The target is sulfiredoxin from Saccharomyces cerevisiae.

Target sequence: MSLQSNSVKPTEIPLSEIRRPLAPVLDPQKIDAMVATMKGIPTASKTCSLEQAEAAASAGELPPVDVLGVRVKGQTLYYAFGGCHRLQAYDRRARETQNAAFPVRCRVLPATPRQIRMYLGSSLDIE

Starting minibinder sequence: SPEAASRRFLVALVRFFDRYERRYRRARSRGGKRRVLRRLRRVLQYVAETDDPVIAAELLEAN

All structures and outcomes here are computed predictions, and none has been tested by experiment.

Trial 1 introduces Leu13Val + Asp51Lys into the starting binder, the first baseline. Per the predictions, the pair appears to be neutral. The shorter Val13 gives up packing against target Leu68 and Phe81 and only grazes Pro110. The charge reversal at binder position 51 replaces a salt bridge to target Lys30 with packing on Pro63. The binder also shifts on the target, which may offset these losses. Neither mutation is kept.

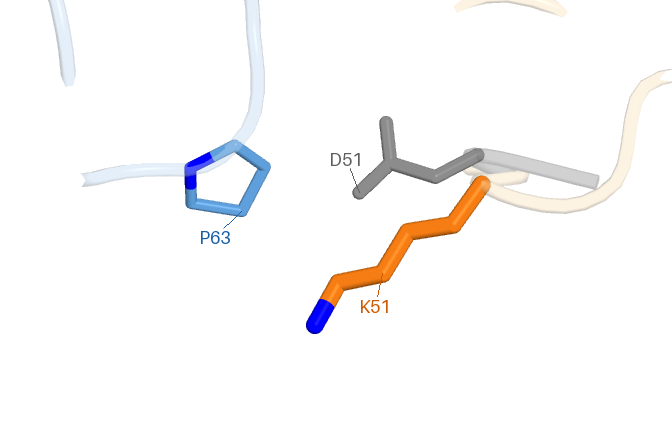
Asp51Lys near target Pro63, with the old binder overlaid on the new pose; the old side chain is gray, the new one orange and target residues blue. These views use one predicted model apiece and draw its polar contacts as dashes; the text follows the consensus of the predictions, so the two can differ.

Trial 2 tests Leu10Arg + Phe17Val. Owing to these mutations, the modelled complex weakens. In the baseline, binder Leu10 rests on target Asp66, Val67 and Leu109, while binder Phe17 lies against target Leu68, Phe81, Gln115, Ile116 and Tyr119. The variant cannot be placed reliably, so its contacts are unknown. Adding a charge and removing a ring both seem ill suited to this largely hydrophobic surface.

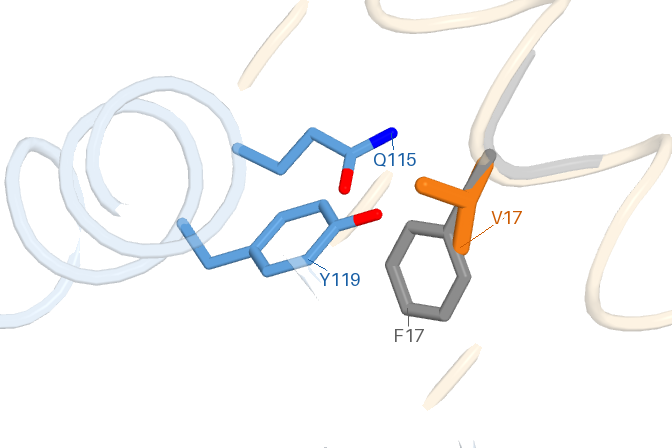
Phe17Val with target Gln115 and Tyr119, the old binder overlaid on the new pose.

In trial 3, the Glu49Asp variant is predicted to bind the target about equally. Binder Glu49, in helix 2, packs against target Val25. Aspartate keeps the charge but is one methylene shorter, and only brushes target Val25, Lys30 and His85. Elsewhere, binder Arg7 gains hydrogen bonds while Phe17 and Leu40 lose packing, possibly an even trade. The baseline stands.

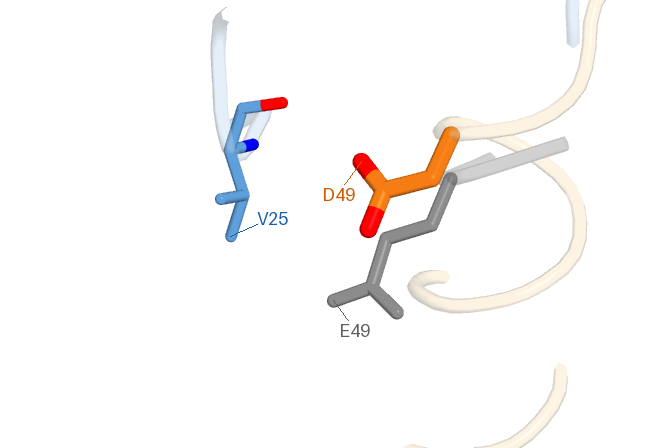
Glu49Asp beside target Val25.

Trial 4 makes Arg7Leu in helix 1. Per the predictions, it appears to boost binding. Arginine lightly touches target Asn6, whereas leucine lightly touches target Val8 and Leu109. A nonpolar side chain plausibly suits these nonpolar neighbours, although such slight contacts do not fully explain the gain. Arg7Leu enters the baseline.

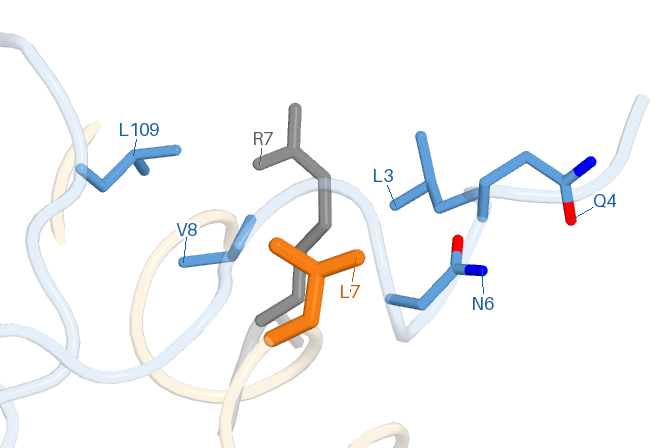
Arg7Leu among target Leu3, Gln4, Asn6, Val8 and Leu109.

With Glu3Ala + Leu37Phe in trial 5, the modelled complex holds about as before. Binder position 3 skims target Arg107 with either side chain, and position 37, in helix 2, stays against target Met118. Binder Phe17 and Leu40 lose their packing on target Tyr119, with no evident net cost. The pair is not carried forward.

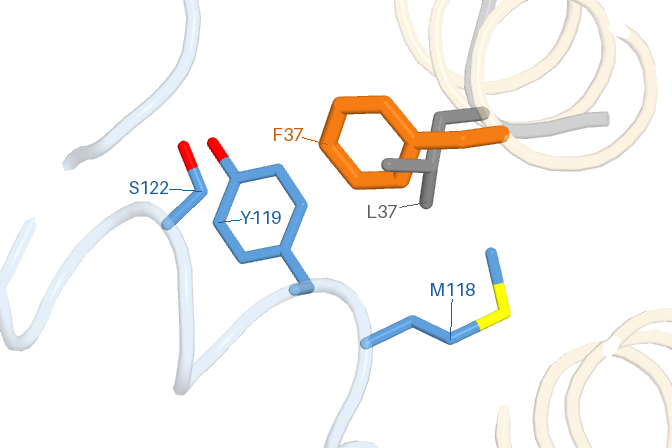
Leu37Phe with target Met118, Tyr119 and Ser122.

In trial 6, the Leu7Arg + Leu37Phe variant is predicted to bind the target worse. The restored arginine hydrogen bonds to target Ser7 and the backbone of Gln4, and binder Phe37 reaches target Tyr119 as well as Met118. Added contacts need not mean a better design. The result fits the earlier preference for leucine at position 7, perhaps because arginine must shed bound water to form its bonds.

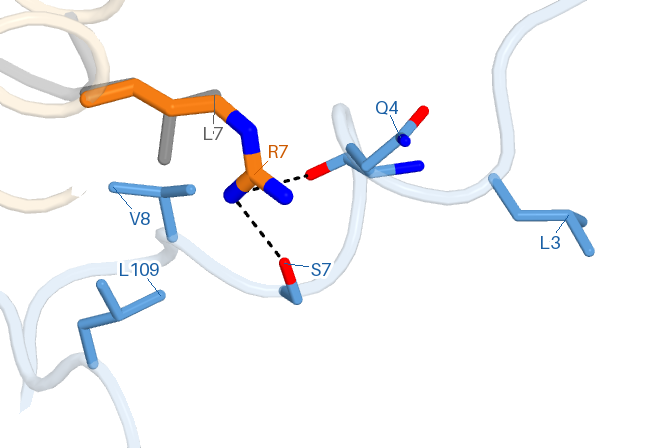
Leu7Arg among target Leu3, Gln4, Ser7, Val8 and Leu109.

Trial 7 makes Tyr20Gln in helix 1. Per the calculation, it appears to be neutral. Both side chains make only glancing contact with target Met118, which suggests that the aromatic ring contributes little at this edge of the interface. The baseline keeps tyrosine.

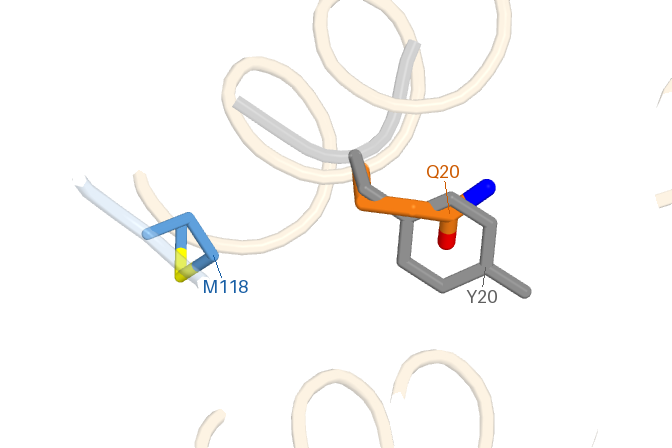
Tyr20Gln beside target Met118.

Trial 8 tests Leu37Phe alone, and the predicted complex stays about as stable as before. The ring keeps leucine's contact with target Met118 and adds Tyr119, while binder Ser6 loses its hydrogen bond to target Arg107. The mutation is not kept, but its neutrality points to Leu7Arg as the likely cause of the loss in trial 6.

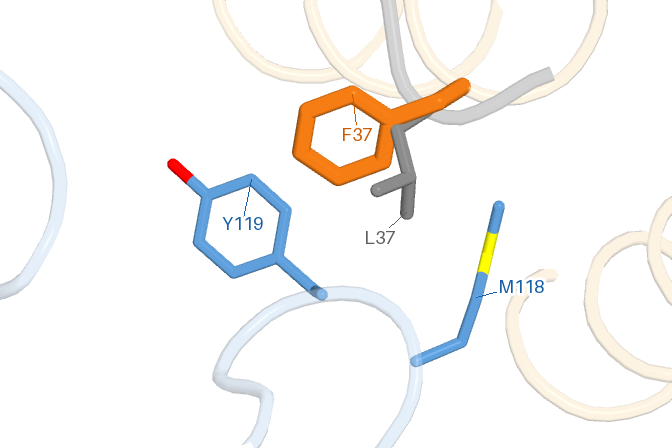
Leu37Phe with target Met118 and Tyr119.

In trial 9, the Glu3Trp + Glu21Phe variant is predicted to bind far worse. Both positions lie in helix 1, where Glu3 barely reaches target Arg107 and Glu21 packs against target Arg114 and Met118. No dependable pose emerges for the variant. Bulky, uncharged rings may be poor substitutes for acids beside these arginines, but their separate effects are unknown.

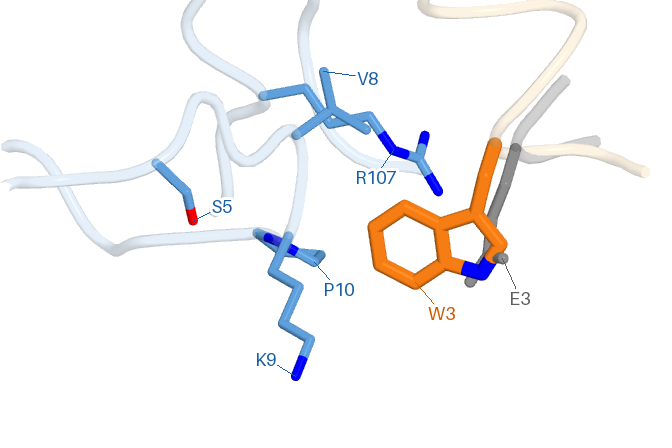
Glu3Trp with target Ser5, Val8, Lys9, Pro10 and Arg107.

Trial 10 tests Gln45Val + Asp51Tyr. Owing to the pair, the modelled complex weakens greatly. Binder Gln45 originally grazes target Ala23 and Val25, and the loop residue Asp51 forms the salt bridge to target Lys30. The variant's placement is uncertain. Tyrosine cannot supply that bridge, yet trial 1 loses it without a net penalty, so the bridge alone is an incomplete explanation.

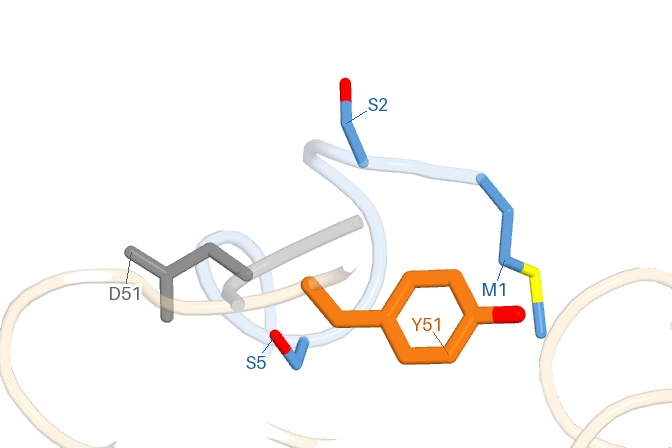
Asp51Tyr with target Met1, Ser2 and Ser5, the old binder overlaid on the new pose.

Trial 11 makes Asp18His in helix 1. Per the predictions, it appears to compromise binding. Aspartate packs against target Gln115 and hydrogen bonds to it, whereas histidine finds no consistent partner. A compact carboxylate is a good acceptor for a glutamine amide, and losing this pairing probably contributes to the decline.

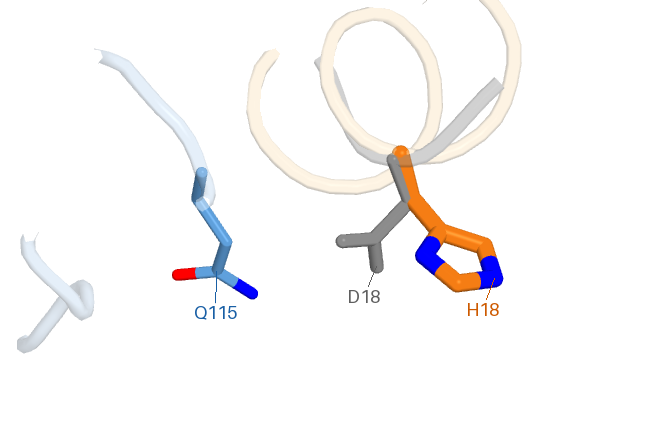
Asp18His beside target Gln115.

In trial 12, the Ala48Leu variant is expected to bind the target worse. Alanine, in helix 2, sits just within reach of target Leu22, Phe81 and Cys84. Leucine packs against target Leu22, Gly82 and Cys84, but binder Leu44, one turn away, loses its own contact with target Leu22. The larger side chain may be crowding out useful packing.

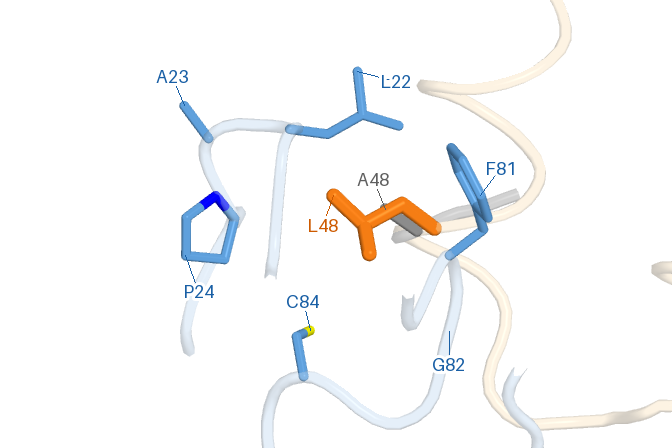
Ala48Leu among target Leu22, Phe81, Gly82 and Cys84.

Trial 13 tests Glu3Asp + Leu7Asn. Owing to these mutations, the predicted complex weakens. Binder Asp3 turns a faint contact with target Arg107 into a salt bridge, and Asn7 hydrogen bonds to target Ser5 and Ser7. However, the binder shifts, and its Leu10, Leu13 and Phe17 lose contact with target Val67, Phe81 and Ile116, respectively. Polar bonds at the rim seem a poor exchange for central hydrophobic packing.

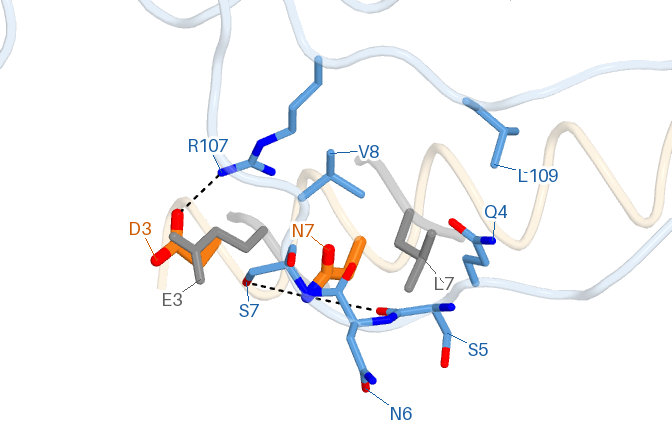
Glu3Asp + Leu7Asn with target Ser5, Asn6, Ser7, Arg107 and Leu109.

Trial 14 makes Val11Met + Leu37Trp. Per the calculation, the pair appears to be neutral. Methionine rests on target Leu109, which valine only skims, and tryptophan trades target Met118 for Tyr119, Leu124 and Ile126. Packing lost by binder Phe17, Glu21 and Leu40 may cancel these gains. The baseline is unchanged.

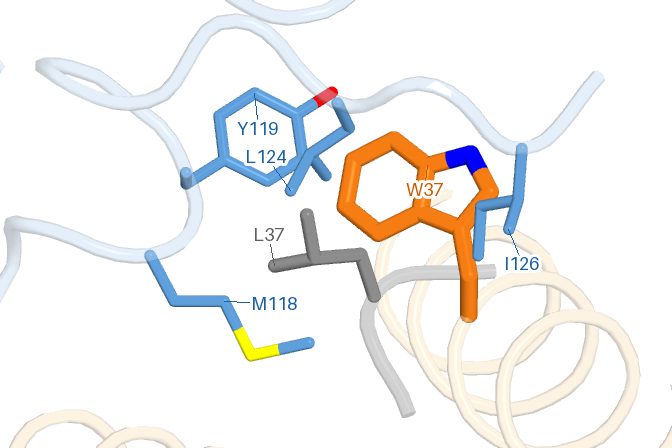
Leu37Trp with target Met118, Tyr119, Leu124 and Ile126.

In trial 15, the Leu7Arg + Leu37Arg variant is predicted to bind worse. Binder Arg7 hydrogen bonds to target Asn6 and the backbone of Ser5. Binder Arg37 replaces packing on target Met118 with a hydrogen bond to its backbone. Both changes exchange nonpolar contact for polar contact, but Leu7Arg could account for the loss by itself.

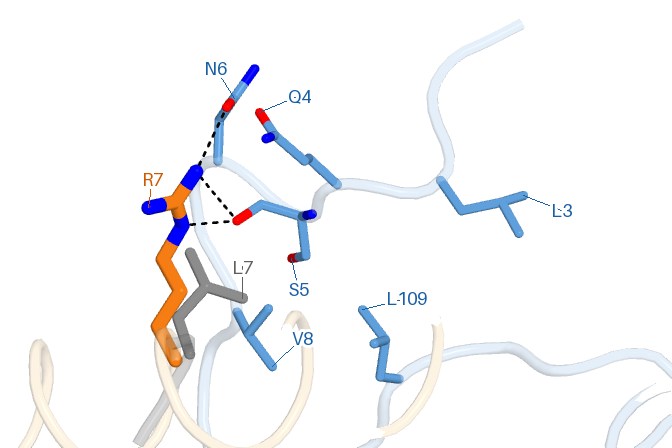
Leu7Arg among target Gln4, Ser5, Asn6, Val8 and Leu109.

Trial 16 tests Glu3Ala + Arg41Asp. Owing to the pair, the modelled complex strengthens. In helix 2, Arg41 scarcely meets target Tyr119, whereas Asp41 packs against it and forms a hydrogen bond, as suits a carboxylate near a phenolic hydroxyl. Binder Ala3 only brushes target Ser7 and Arg107. These contacts and the neutral trial 5 hint at a role for Asp41, but neither mutation is tested alone. Both join the baseline.

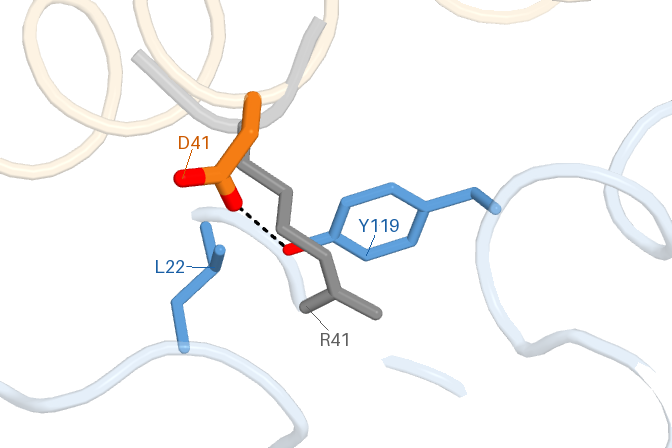
Arg41Asp with target Leu22 and Tyr119.

In trial 17, the Val14Leu + Glu21Asp variant is expected to bind about equally. Binder Leu14 keeps valine's contacts with target Leu68 and Leu109 and extends to Ala111 and Gln115. Binder Asp21 retains the baseline's salt bridge to target Arg114 but no longer packs against that residue or Met118. Gain and loss may balance, and neither mutation is kept.

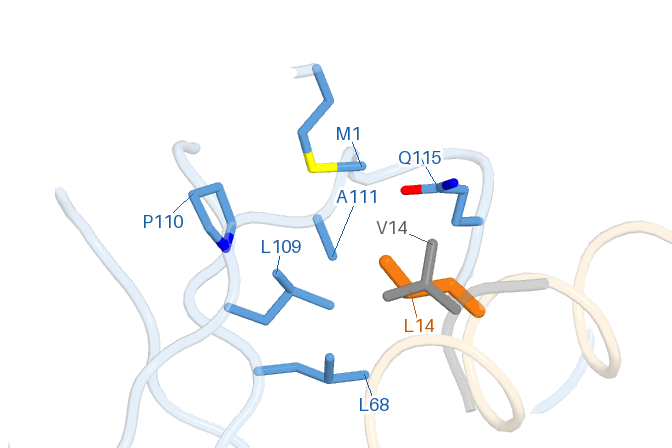
Val14Leu among target Leu68, Leu109, Ala111 and Gln115.

Trial 18 makes Phe9Tyr + Glu49Asp. Per the predictions, the pair appears to boost binding. Binder position 9 still lies against target Asp66, and position 49 against target Val25, while binder Glu21 loses its salt bridge to target Arg114. These contacts do not explain the gain. Glu49Asp alone is neutral in trial 3, but on an earlier baseline, so tyrosine cannot take sole credit. Both mutations are carried forward.

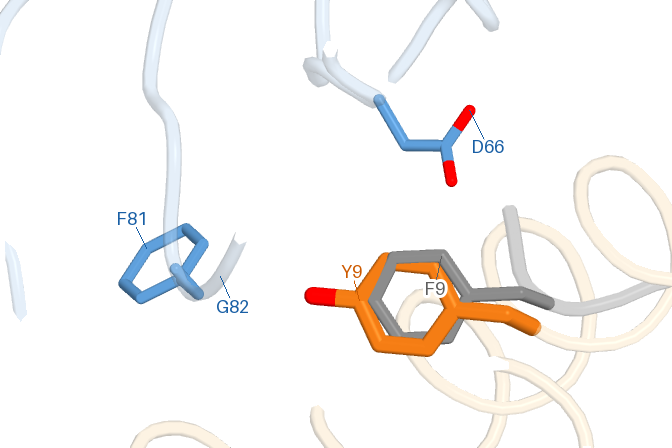
Phe9Tyr with target Asp66, Phe81 and Gly82.

In trial 19, the Tyr9Phe + Phe17Met variant is predicted to bind far worse. Binder position 9 stays on target Asp66. Met17 keeps contact with target Phe81 and Ile116 and adds Gln115, but loses Leu68 and Tyr119. A flexible chain probably fills this site less well than a broad ring, although removing the hydroxyl at position 9 may also contribute.

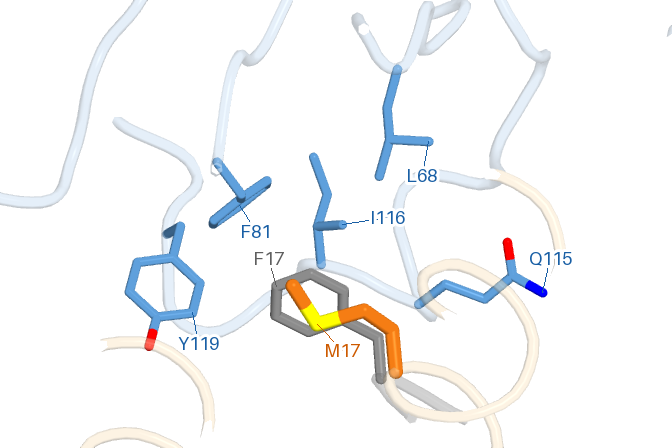
Phe17Met among target Leu68, Phe81, Gln115, Ile116 and Tyr119.

The best design is therefore that of trial 18, carrying Glu3Ala + Arg7Leu + Phe9Tyr + Arg41Asp + Glu49Asp. It is predicted to be far better than the starting binder, with moderate confidence in its modelled interface.

Final sequence: SPAAASLRYLVALVRFFDRYERRYRRARSRGGKRRVLRRLDRVLQYVADTDDPVIAAELLEAN

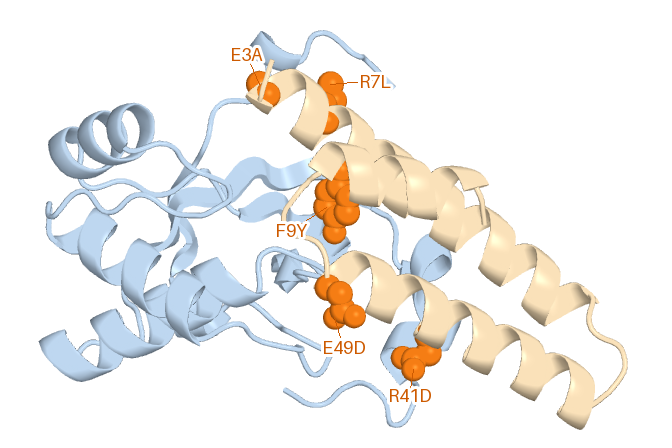
The final complex, with the target pale blue, the binder pale orange and side chains that differ from the start as orange spheres.

Against this target, the predictions favor a hydrophobic face built from two helices. Binder Leu10, Leu13, Val14 and Phe17 gather around target Leu68, and the Phe17 ring also reaches target Phe81, Ile116 and Tyr119. Binder Tyr24 and Leu37 cover target Met118, while Leu40 and Leu44 meet target Tyr119. Binder position 7 does best with leucine among the residues tried, and position 37 accepts larger aromatic side chains without benefit.

Around this face, the favored design places short polar side chains: binder Ser6 with target Asp66 and Arg107, Asp18 with target Gln115, Asp41 with target Tyr119, and Asp51 with target Lys30 and His85. Support for binder Ala3 with Asp41, and for Tyr9 with Asp49, applies to each pair together. The predictions argue against arginine at binder position 7, histidine at 18 and leucine at 48. On the weaker evidence of paired mutations, they also discourage replacing Phe17, placing a charge at 10, or putting aromatic rings at 3, 21 and 51. Extra contacts at the rim appear to offer little when they cost the packing already in place.